The target is the ligand-binding domain of an AraC-type transcription regulator from the bacterial family Pseudonocardiaceae. The site is an exposed stretch of β-sheet bordered by loops and short helices, with a mix of nonpolar and charged side chains.

Target sequence: MASRDRCNRSNTEYSGELPRDVGVRRLVSLGPERFHADMRHVDLGEGVQLSAISWGTAIEMETEPLPGRYLMTVPLAGEVMVNVGGTDVTADTGCAVIIGTEDETTQRWSADAAAIWLHLGRTAVEEEARHIARAEERAVSLPARRPVHLAPSLDLTRGDGQEWRAALQRLVDLLEERYSVESIPPHRLTALRRDVVAGLVRAAWRP

The starting design is a 74-residue minibinder: MKKTLISLFLFRYFHSNGDIYYYLFELDEDGELVPIGAGVYNPEDEEFLPLEFNEDYEFYFDPEEKRLYAIRKE

Predicted complex (target, then binder):
Amino acid sequence: MASRDRCNRSNTEYSGELPRDVGVRRLVSLGPERFHADMRHVDLGEGVQLSAISWGTAIEMETEPLPGRYLMTVPLAGEVMVNVGGTDVTADTGCAVIIGTEDETTQRWSADAAAIWLHLGRTAVEEEARHIARAEERAVSLPARRPVHLAPSLDLTRGDGQEWRAALQRLVDLLEERYSVESIPPHRLTALRRDVVAGLVRAAWRP
Amino acid sequence: MKKTLISLFLFRYFHSNGDIYYYLFELDEDGELVPIGAGVYNPEDEEFLPLEFNEDYEFYFDPEEKRLYAIRKE
């Protein structure tokens, strides 16, 4: 009976992405397998969050915009079909989908789909774009507080997209080695976060 | 009205701080996953805290199996 009392107590705050922060309006199990989702999540600070997600079966979902964040879906297996802001993208191990701060989506995940979700705070992306613009131009400044427009998809098999995917993998590999984010030397974490954000902006920014 | 016979669908969310969040769903007539309960368990503290539970179900948390499950009330 004590466990039932504890189960009935309300705790309205947690730091997870689902169901509160992913913007999911609707989630449908397409079967025939049983829905069993596992999500591993880490908040890396400075507006960077990373999750690994799989659903155990094919699903459809609808999402609403997340005005303060960009979301990249990077498949590790299977396919994710996304209509993002009216544009159809099929993501797989060779192609990521990028969901901007104003985008709503409809999505279909294959039963074997598993992916990394990378959330980037709007400020982190904007600051990095300004940093890159200064480094390249020295005389040009960007207007403050303007949203950065990113392409809706990114080819991960070549060029800047491939370099970004490799940077993401180095971050993932480090996290799989460690029990907690606090055990990572701060300078390593800072460098890895910067590589991932800068690599994305370099690869996907449409100025 | 359809009676759901313990056909529950589980989402587990493993937070890097060591907390494990559990979300249970049922299917509605359109196949949509409808949340019926949520809770958080911290294995170090051996503490389970409910976040939201549908009163039509009885919920049980097994700390040894690290599993939340529900049985619809008769």
């Amino acid at each position: 009976m004590a466990s039932r009392d504890r189960c009935n107590r309300s705790n309205t705050e947690y730091s997870g992405e689902l169901p509160r922060d992913v913007g999911v309006r609707r989630l449908v199990s397409l079967g025939p397998e049983r829905f069993h989702a596992d999500m591993r999540h880490v908040d890396l600070g400075e507006g960077v969050q990373l999750s690994a997600i799989s659903w155990g079966t094919a699903i459809e979902m609808e999402t609403e915009p997340l005005p303060g964040r960009y979301l990249m879906t990077v498949p590790l297996a299977g396919e994710v079909m996304v209509n993002v802001g009216g544009t159809d993208v099929t993501a797989d191990t060779g192609c990521a989908v990028i969901i901007g701060t104003e985008d709503e989506t409809t999505q279909r995940w294959s039963a074997d789909a598993a992916a990394i979700w990378l959330h980037l705070g709007r400020t982190a992306v904007e600051e990095e774009a300004r940093h890159i613009a200064r480094a390249e131009e020295r005389a040009v400044s960007l207007p403050a507080r303007r949203p950065v427009h990113l392409a809706p998809s990114l080819d991960l098999t070549r060029g800047d997209g491939q370099e970004w995917r490799a940077a993401l993998q180095r971050l993932v590999d480090l996290l799989e080695e460690r029990y907690s984010v606090e055990s990572i030397p701060p300078h390593r974490l800072t460098a890895l976060r910067r590589d991932v954000v800068a690599g994305l902006v370099r690869a996907a920014w449409r100025p | 009205m359809k009676k759901t016979l313990i056909s529950l669908f589980l989402f587990r969310y493993f937070h890097s701080n060591g907390d494990i969040y559990y979300y249970l769903f049922e299917l509605d007539e359109d196949g949509e996953l409808v949340p019926i309960g949520a809770g958080v368990y911290n294995p170090e503290d051996e503490e389970f805290l409910p976040l939201e539970f549908n009163e039509d179900y009885e919920f049980y948390f097994d700390p040894e199996e690290k599993r939340l499950y529900a049985i619809r009330k008769e």

Every structure and binding outcome here comes from computation, not from experiment. Each mutant is built on and compared with the reference, the best design so far. Mutations are always in the binder, and target residues are marked as such.

## Ser16 and Leu33

Does binding survive Ser16→Asp and Leu33→Val intact? No, it is predicted to weaken. In the reference, Ser16 bonds backbone to backbone with target His41, while Leu33 does so with target Leu27 and rests against target Ser29 and Phe35. The mutant has no reliable pose, and the effects of the added charge and the shorter side chain cannot be separated.

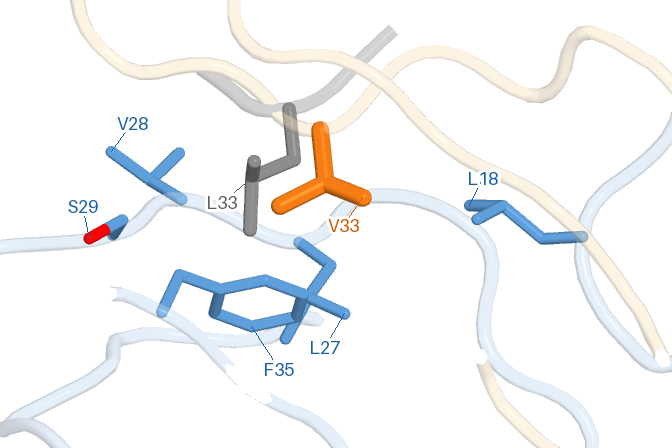
Leu33→Val near target Leu27, Ser29 and Phe35, with the old side chain gray, the new one orange and target residues blue. Only one of the repeated predictions is pictured each time, with dashes for its possible hydrogen bonds; the text goes by what most predictions agree on, which may be fewer bonds.

## Asp45

How would Asp45→Lys change the interaction? It likely wouldn't change predicted binding. Neither side chain keeps contact with the target from this loop. The pose shifts, with binder Phe59 meeting target Cys7 and binder Phe11 leaving target Phe35.

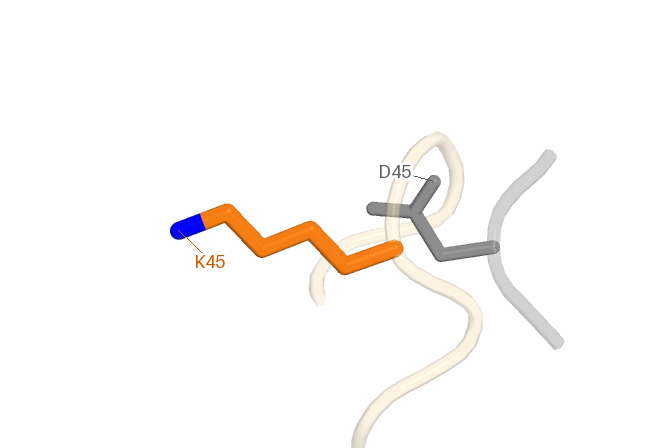
Asp45→Lys, with no target residue close enough to draw.

## Phe11

Would a Phe11→Pro mutant lose its grip? Yes, its modelled grip loosens drastically, leaving no dependable pose. Phe11, on the binder's first strand, nestles among target Leu18, Phe35, Ala37, Met39, Ile53 and Trp55. Proline probably leaves that nonpolar patch unfilled and, with its constrained backbone, distorts the strand.

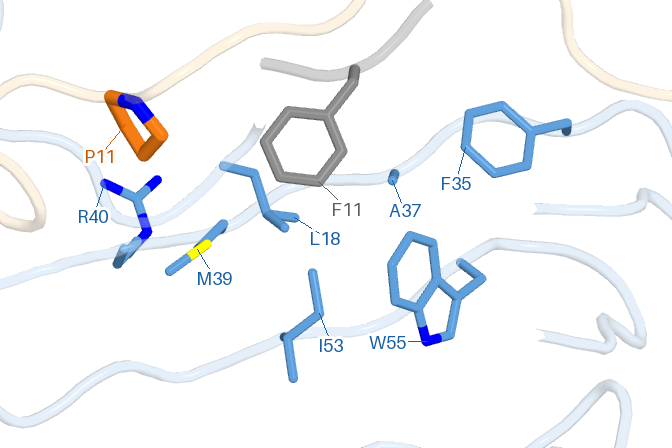
Phe11→Pro laid onto the earlier pose, among target Leu18, Phe35, Met39, Ile53 and Trp55.

## Leu10 and Phe53

Is Leu10→Trp with Phe53→Leu beneficial, detrimental or neutral? Neutral, by prediction. Trp10 keeps leucine's backbone bond to target Ala37 and adds hydrogen bonds to target Phe35 and His36, while position 53 makes no lasting contact. In the shifted pose, binder Asp19 also pairs with target Arg9. Extra contacts evidently don't guarantee improvement.

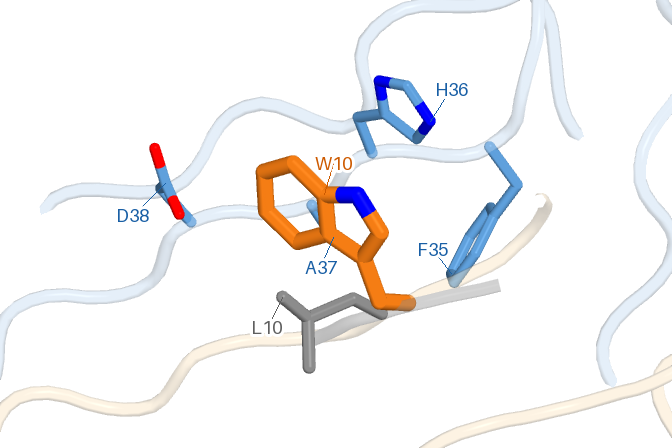
Leu10→Trp beside target Phe35, His36, Ala37 and Asp38.

## Leu27

Which binds more strongly, Leu27→Tyr or the reference? The reference, by a wide predicted margin. The binder's Leu27, on the second strand, only grazes target Ser29, so its contacts don't explain why the mutant cannot be placed confidently. The bulkier ring may disturb the binder's own packing.

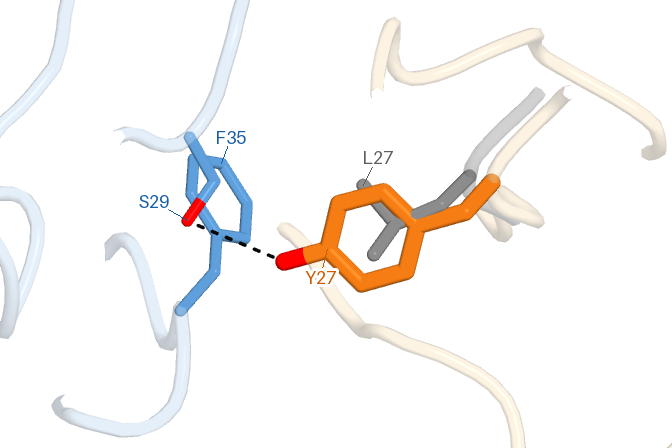
Leu27→Tyr near target Ser29 and Phe35.

## Leu10 and Glu32

Does binding withstand Leu10→Ser and Glu32→Ile? No, computed binding weakens and the pose becomes uncertain. Leu10 lies against target His36, and Glu32 forms a salt bridge with target Arg26. Serine offers less packing surface and isoleucine has no charge, so either could be responsible.

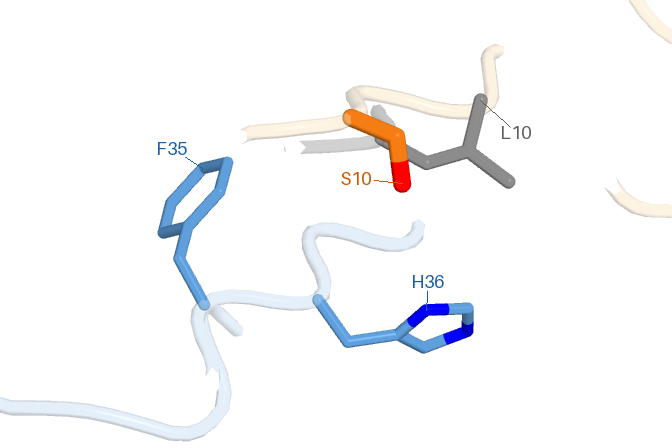
Leu10→Ser beside target Phe35 and His36.

## Phe14 and Leu33

What would Phe14→Met and Leu33→Gln do to the interaction? They are expected to weaken it severely, and no convincing pose emerges. Phe14 lies across target Asp38 and Arg40, while Leu33 meets target Leu27 and Phe35. Losing a flat ring and putting a polar amide on a greasy surface may both contribute.

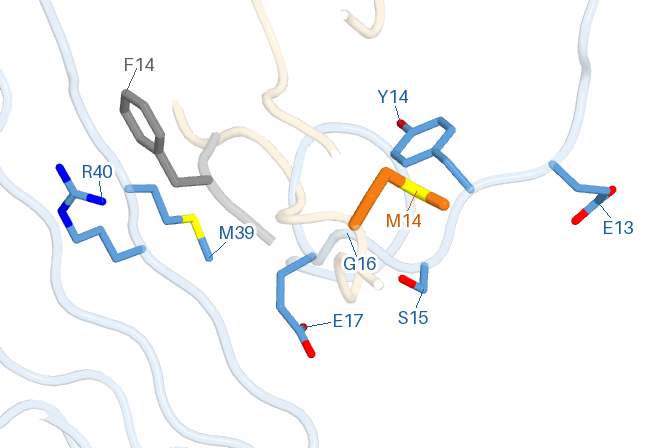
Phe14→Met laid onto the earlier pose, with target Tyr14, Met39 and Arg40 among the residues drawn.

## Phe9

Would Phe9→Asn loosen the binder's grip? No, the predicted grip tightens, and this mutant becomes the reference. Phe9 touches target Arg34 and Phe35 from a loop, and asparagine keeps only the latter. Binder Leu33 loses target Ser29, but binder Leu10 gains a backbone bond to target Phe35. The smaller residue may let the strands pair further along.

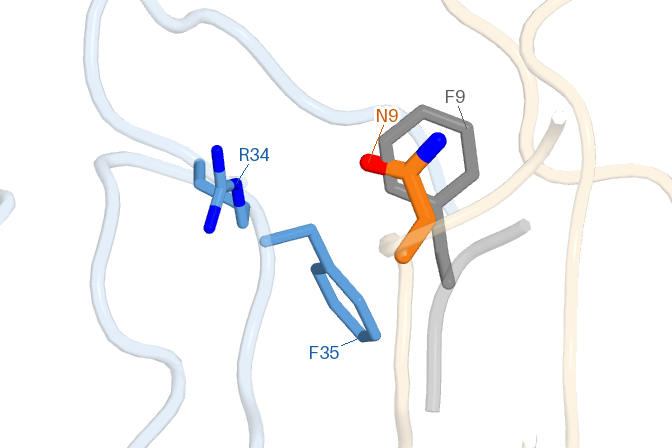
Phe9→Asn beside target Arg34 and Phe35.

## Leu10

Is Leu10→Asn helpful, harmful or neutral? Very harmful in the prediction, with no trustworthy pose. Leu10 now bonds to the backbone of target Phe35 and Ala37 and leans on target His36. Asparagine has the same backbone atoms but favors strands less, which could undo that pairing.

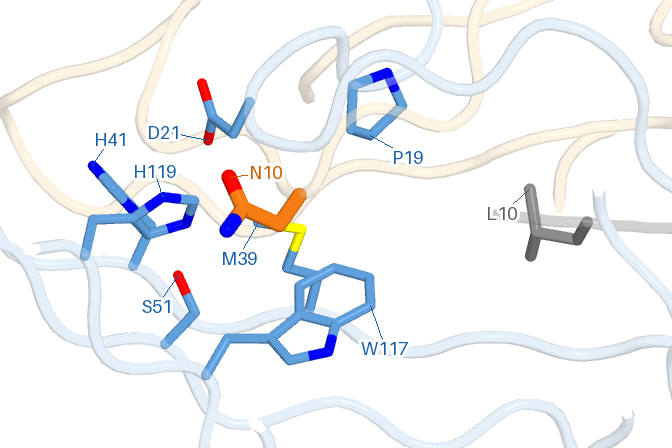
Leu10→Asn laid onto the earlier pose, with target Pro19, Asp21, Met39 and His41.

## Ala38

Which ranks higher, Ala38→Ser or the reference? Neither; their modelled binding looks equivalent. Ala38, on the third strand, brushes target Tyr14, and serine brushes target Gly16 as well. Such glancing contact seems to leave room for a hydroxyl without rewarding it.

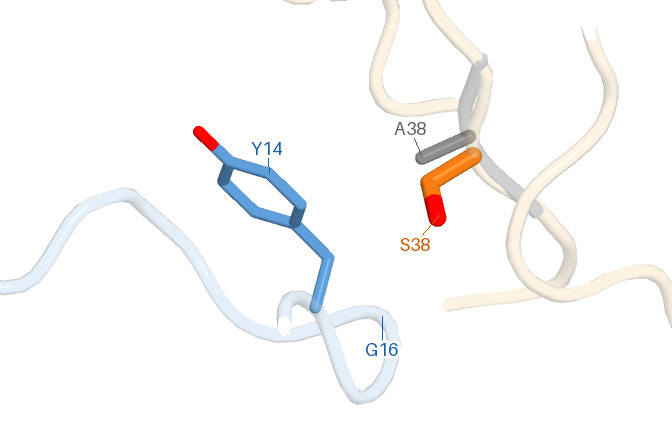
Ala38→Ser near target Tyr14 and Gly16.

## Leu33 and Leu51

Does binding hold up under Leu33→Val and Leu51→Ser? No, it is predicted to fall sharply. Leu33 contacts target Leu27 and Phe35, and Leu51, on the fourth strand, contacts target Thr12 and Tyr14. Neither replacement stays engaged. As the pose shifts, binder Phe11 leaves target Phe35 and binder Phe14 loses its backbone bond to target His41. The leucines may brace the flanks of the interface, though neither is tested alone.

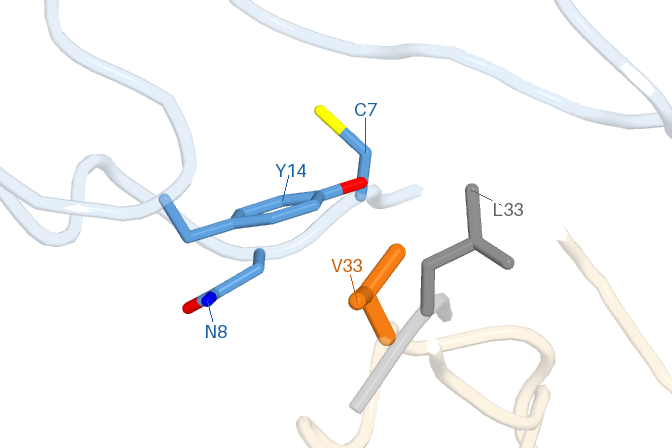
Leu33→Val, with the old binder laid onto the new pose, near target Cys7, Asn8 and Tyr14.

## Tyr21 and Asp30

How would Tyr21→Gln and Asp30→Trp change the interaction? They are predicted to strengthen it, and both join the reference. Tyr21, on the second strand, has no stable contact, whereas glutamine rests on target Tyr14 and hydrogen-bonds to the backbone of target Ser15. Loop position 30 only skims target Val28 either way.

The pose shifts too: binder His15 and Asn17 reach target Tyr14 and binder Tyr13 bonds to target Asp21, while binder Tyr23 and Phe25 release target Tyr14 and Leu18, respectively. The contacts point toward glutamine, but no mutant isolates it.

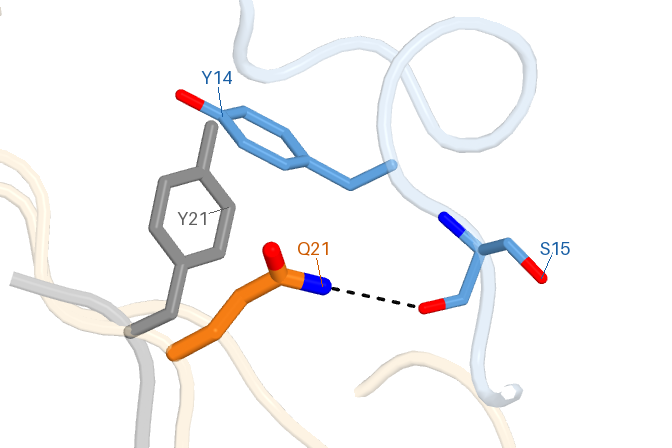
Tyr21→Gln beside target Tyr14 and Ser15.

## Asp45 revisited

Would Asp45→Lys cost this reference any grip? No, the computed grip stays about the same. Again neither residue holds on to the target, suggesting that charge here matters little.

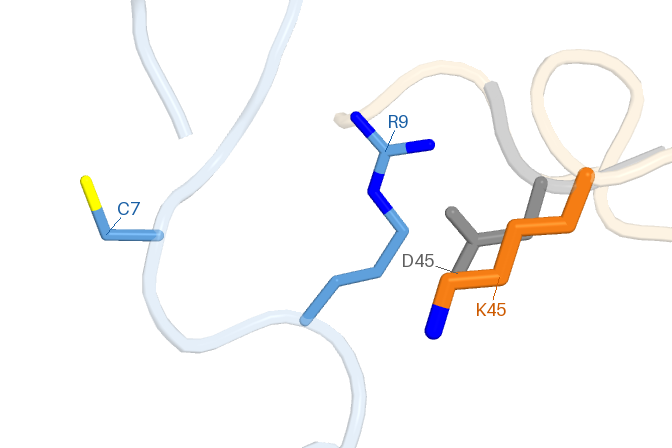
Asp45→Lys with target Cys7 and Arg9.

## Phe14

Is Phe14→Asp beneficial, detrimental or neutral? Strongly detrimental, by prediction. Aspartate gains a salt bridge to target Arg40 but loses the packing against target Asp38 and the backbone bond to target Met39. The pose moves, and binder Arg12 loses its salt bridge to target Asp38. A new charge pair seems poor compensation for the ring, perhaps because that target aspartate repels the incoming one.

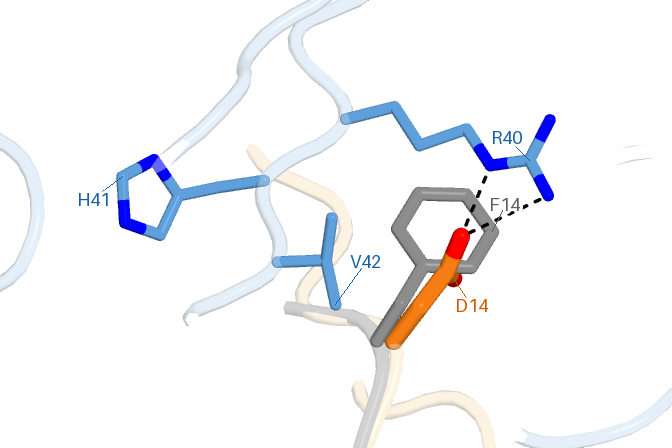
Phe14→Asp, with the old binder laid onto the new pose, beside target Arg40, His41 and Val42.

## His15 and Pro50

Which binds better, His15→Ser with Pro50→Gln, or the reference? The reference is predicted to be far stronger. His15 sits against target Tyr14, whereas serine merely grazes target His41. Position 50 has no steady contact either way. The shifted pose adds some packing elsewhere but separates binder Asn17 from target Tyr14 and binder Phe11 from target Leu18. Losing histidine may explain this, though removing proline could also alter the fold.

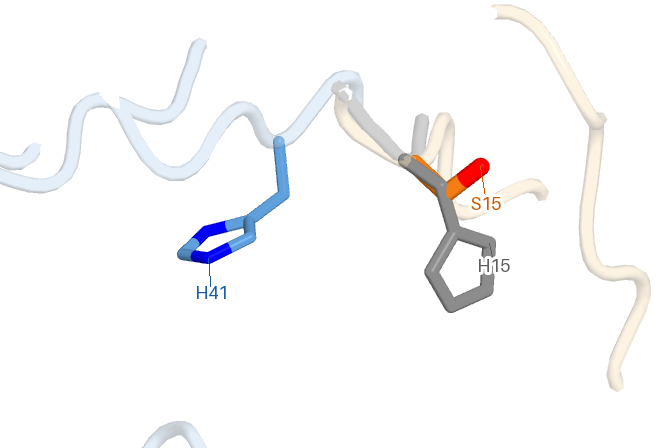
His15→Ser, with the old binder laid onto the new pose, near target His41.

## Leu8

Does binding survive Leu8→Glu? Yes, it is predicted to improve, and the mutation is carried forward. From its loop, Leu8 hardly reaches target Arg34 and Phe35. Glutamate lies along that arginine and forms a salt bridge with it, apparently adding attraction where there is little packing to lose.

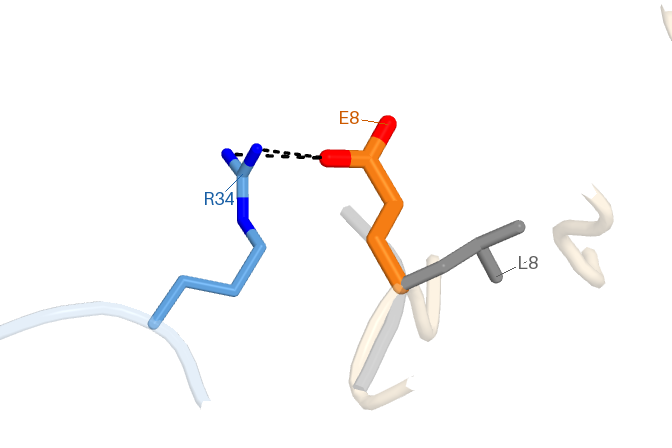
Leu8→Glu beside target Arg34.

## Arg12 and Leu49

How would Arg12→Ser and Leu49→Glu affect the interaction? They are expected to weaken it greatly. Arg12 pairs with the backbone of target Ala37 and Met39 and with the charge of target Asp38, while Leu49 just brushes target Ser10. In the shifted pose, neither replacement keeps contact. Arginine looks the greater loss, but that is an inference.

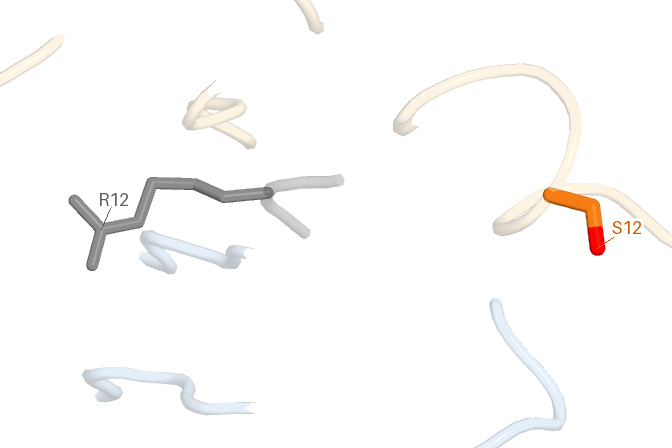
Arg12→Ser, with the old binder laid onto the new pose and no target residue close enough to draw.

## Leu10 and Phe14

Would a mutant with Leu10→Phe and Phe14→Trp lose grip? Yes, its modelled grip loosens. Both positions keep their backbone bonds, Phe10 gains packing against target His36, and Trp14 hydrogen-bonds to target Asp38 while touching target Met39 and Arg40. These contacts don't explain the decline.

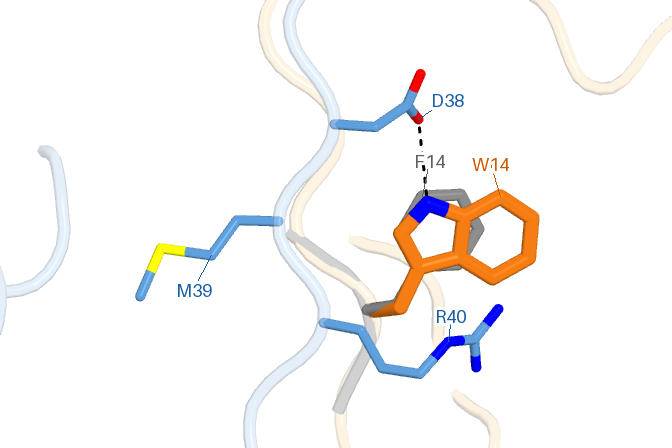
Phe14→Trp beside target Asp38, Met39 and Arg40.

## What this target wants

The best design combines Leu8→Glu, Phe9→Asn, Tyr21→Gln and Asp30→Trp. It has a confidently modelled interface and is predicted to bind far better than the start.

Its sequence: MKKTLISENLFRYFHSNGDIQYYLFELDEWGELVPIGAGVYNPEDEEFLPLEFNEDYEFYFDPEEKRLYAIRKE

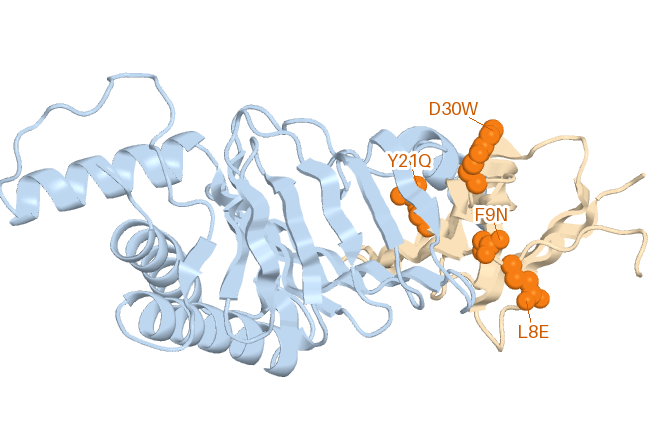
The final complex, with the target pale blue, the binder pale orange and side chains that differ from the start as orange spheres.

The predictions favor a binder strand, positions 10 to 14, that pairs with the target's backbone from Phe35 to His41. Along it they prefer a strand-friendly residue such as leucine at 10, phenylalanine at 11 for the nonpolar patch, arginine at 12 opposite target Asp38, and phenylalanine at 14.

Around that core, they favor an acid at 8 for target Arg34 and asparagine over phenylalanine at 9. Paired mutations give less certain support to His15, Gln21 and Leu51 around target Tyr14, Glu32 facing target Arg26, and Leu33 against target Leu27 and Phe35. Binder positions 38 and 45 tolerate the changes tried.

The predictions argue against proline at 11, asparagine at 10, tyrosine at 27, and trading the ring at 14 for a negative charge. They also caution against judging a mutant by its new contacts alone, since extra bulk along the central strand adds contacts without improving predicted binding.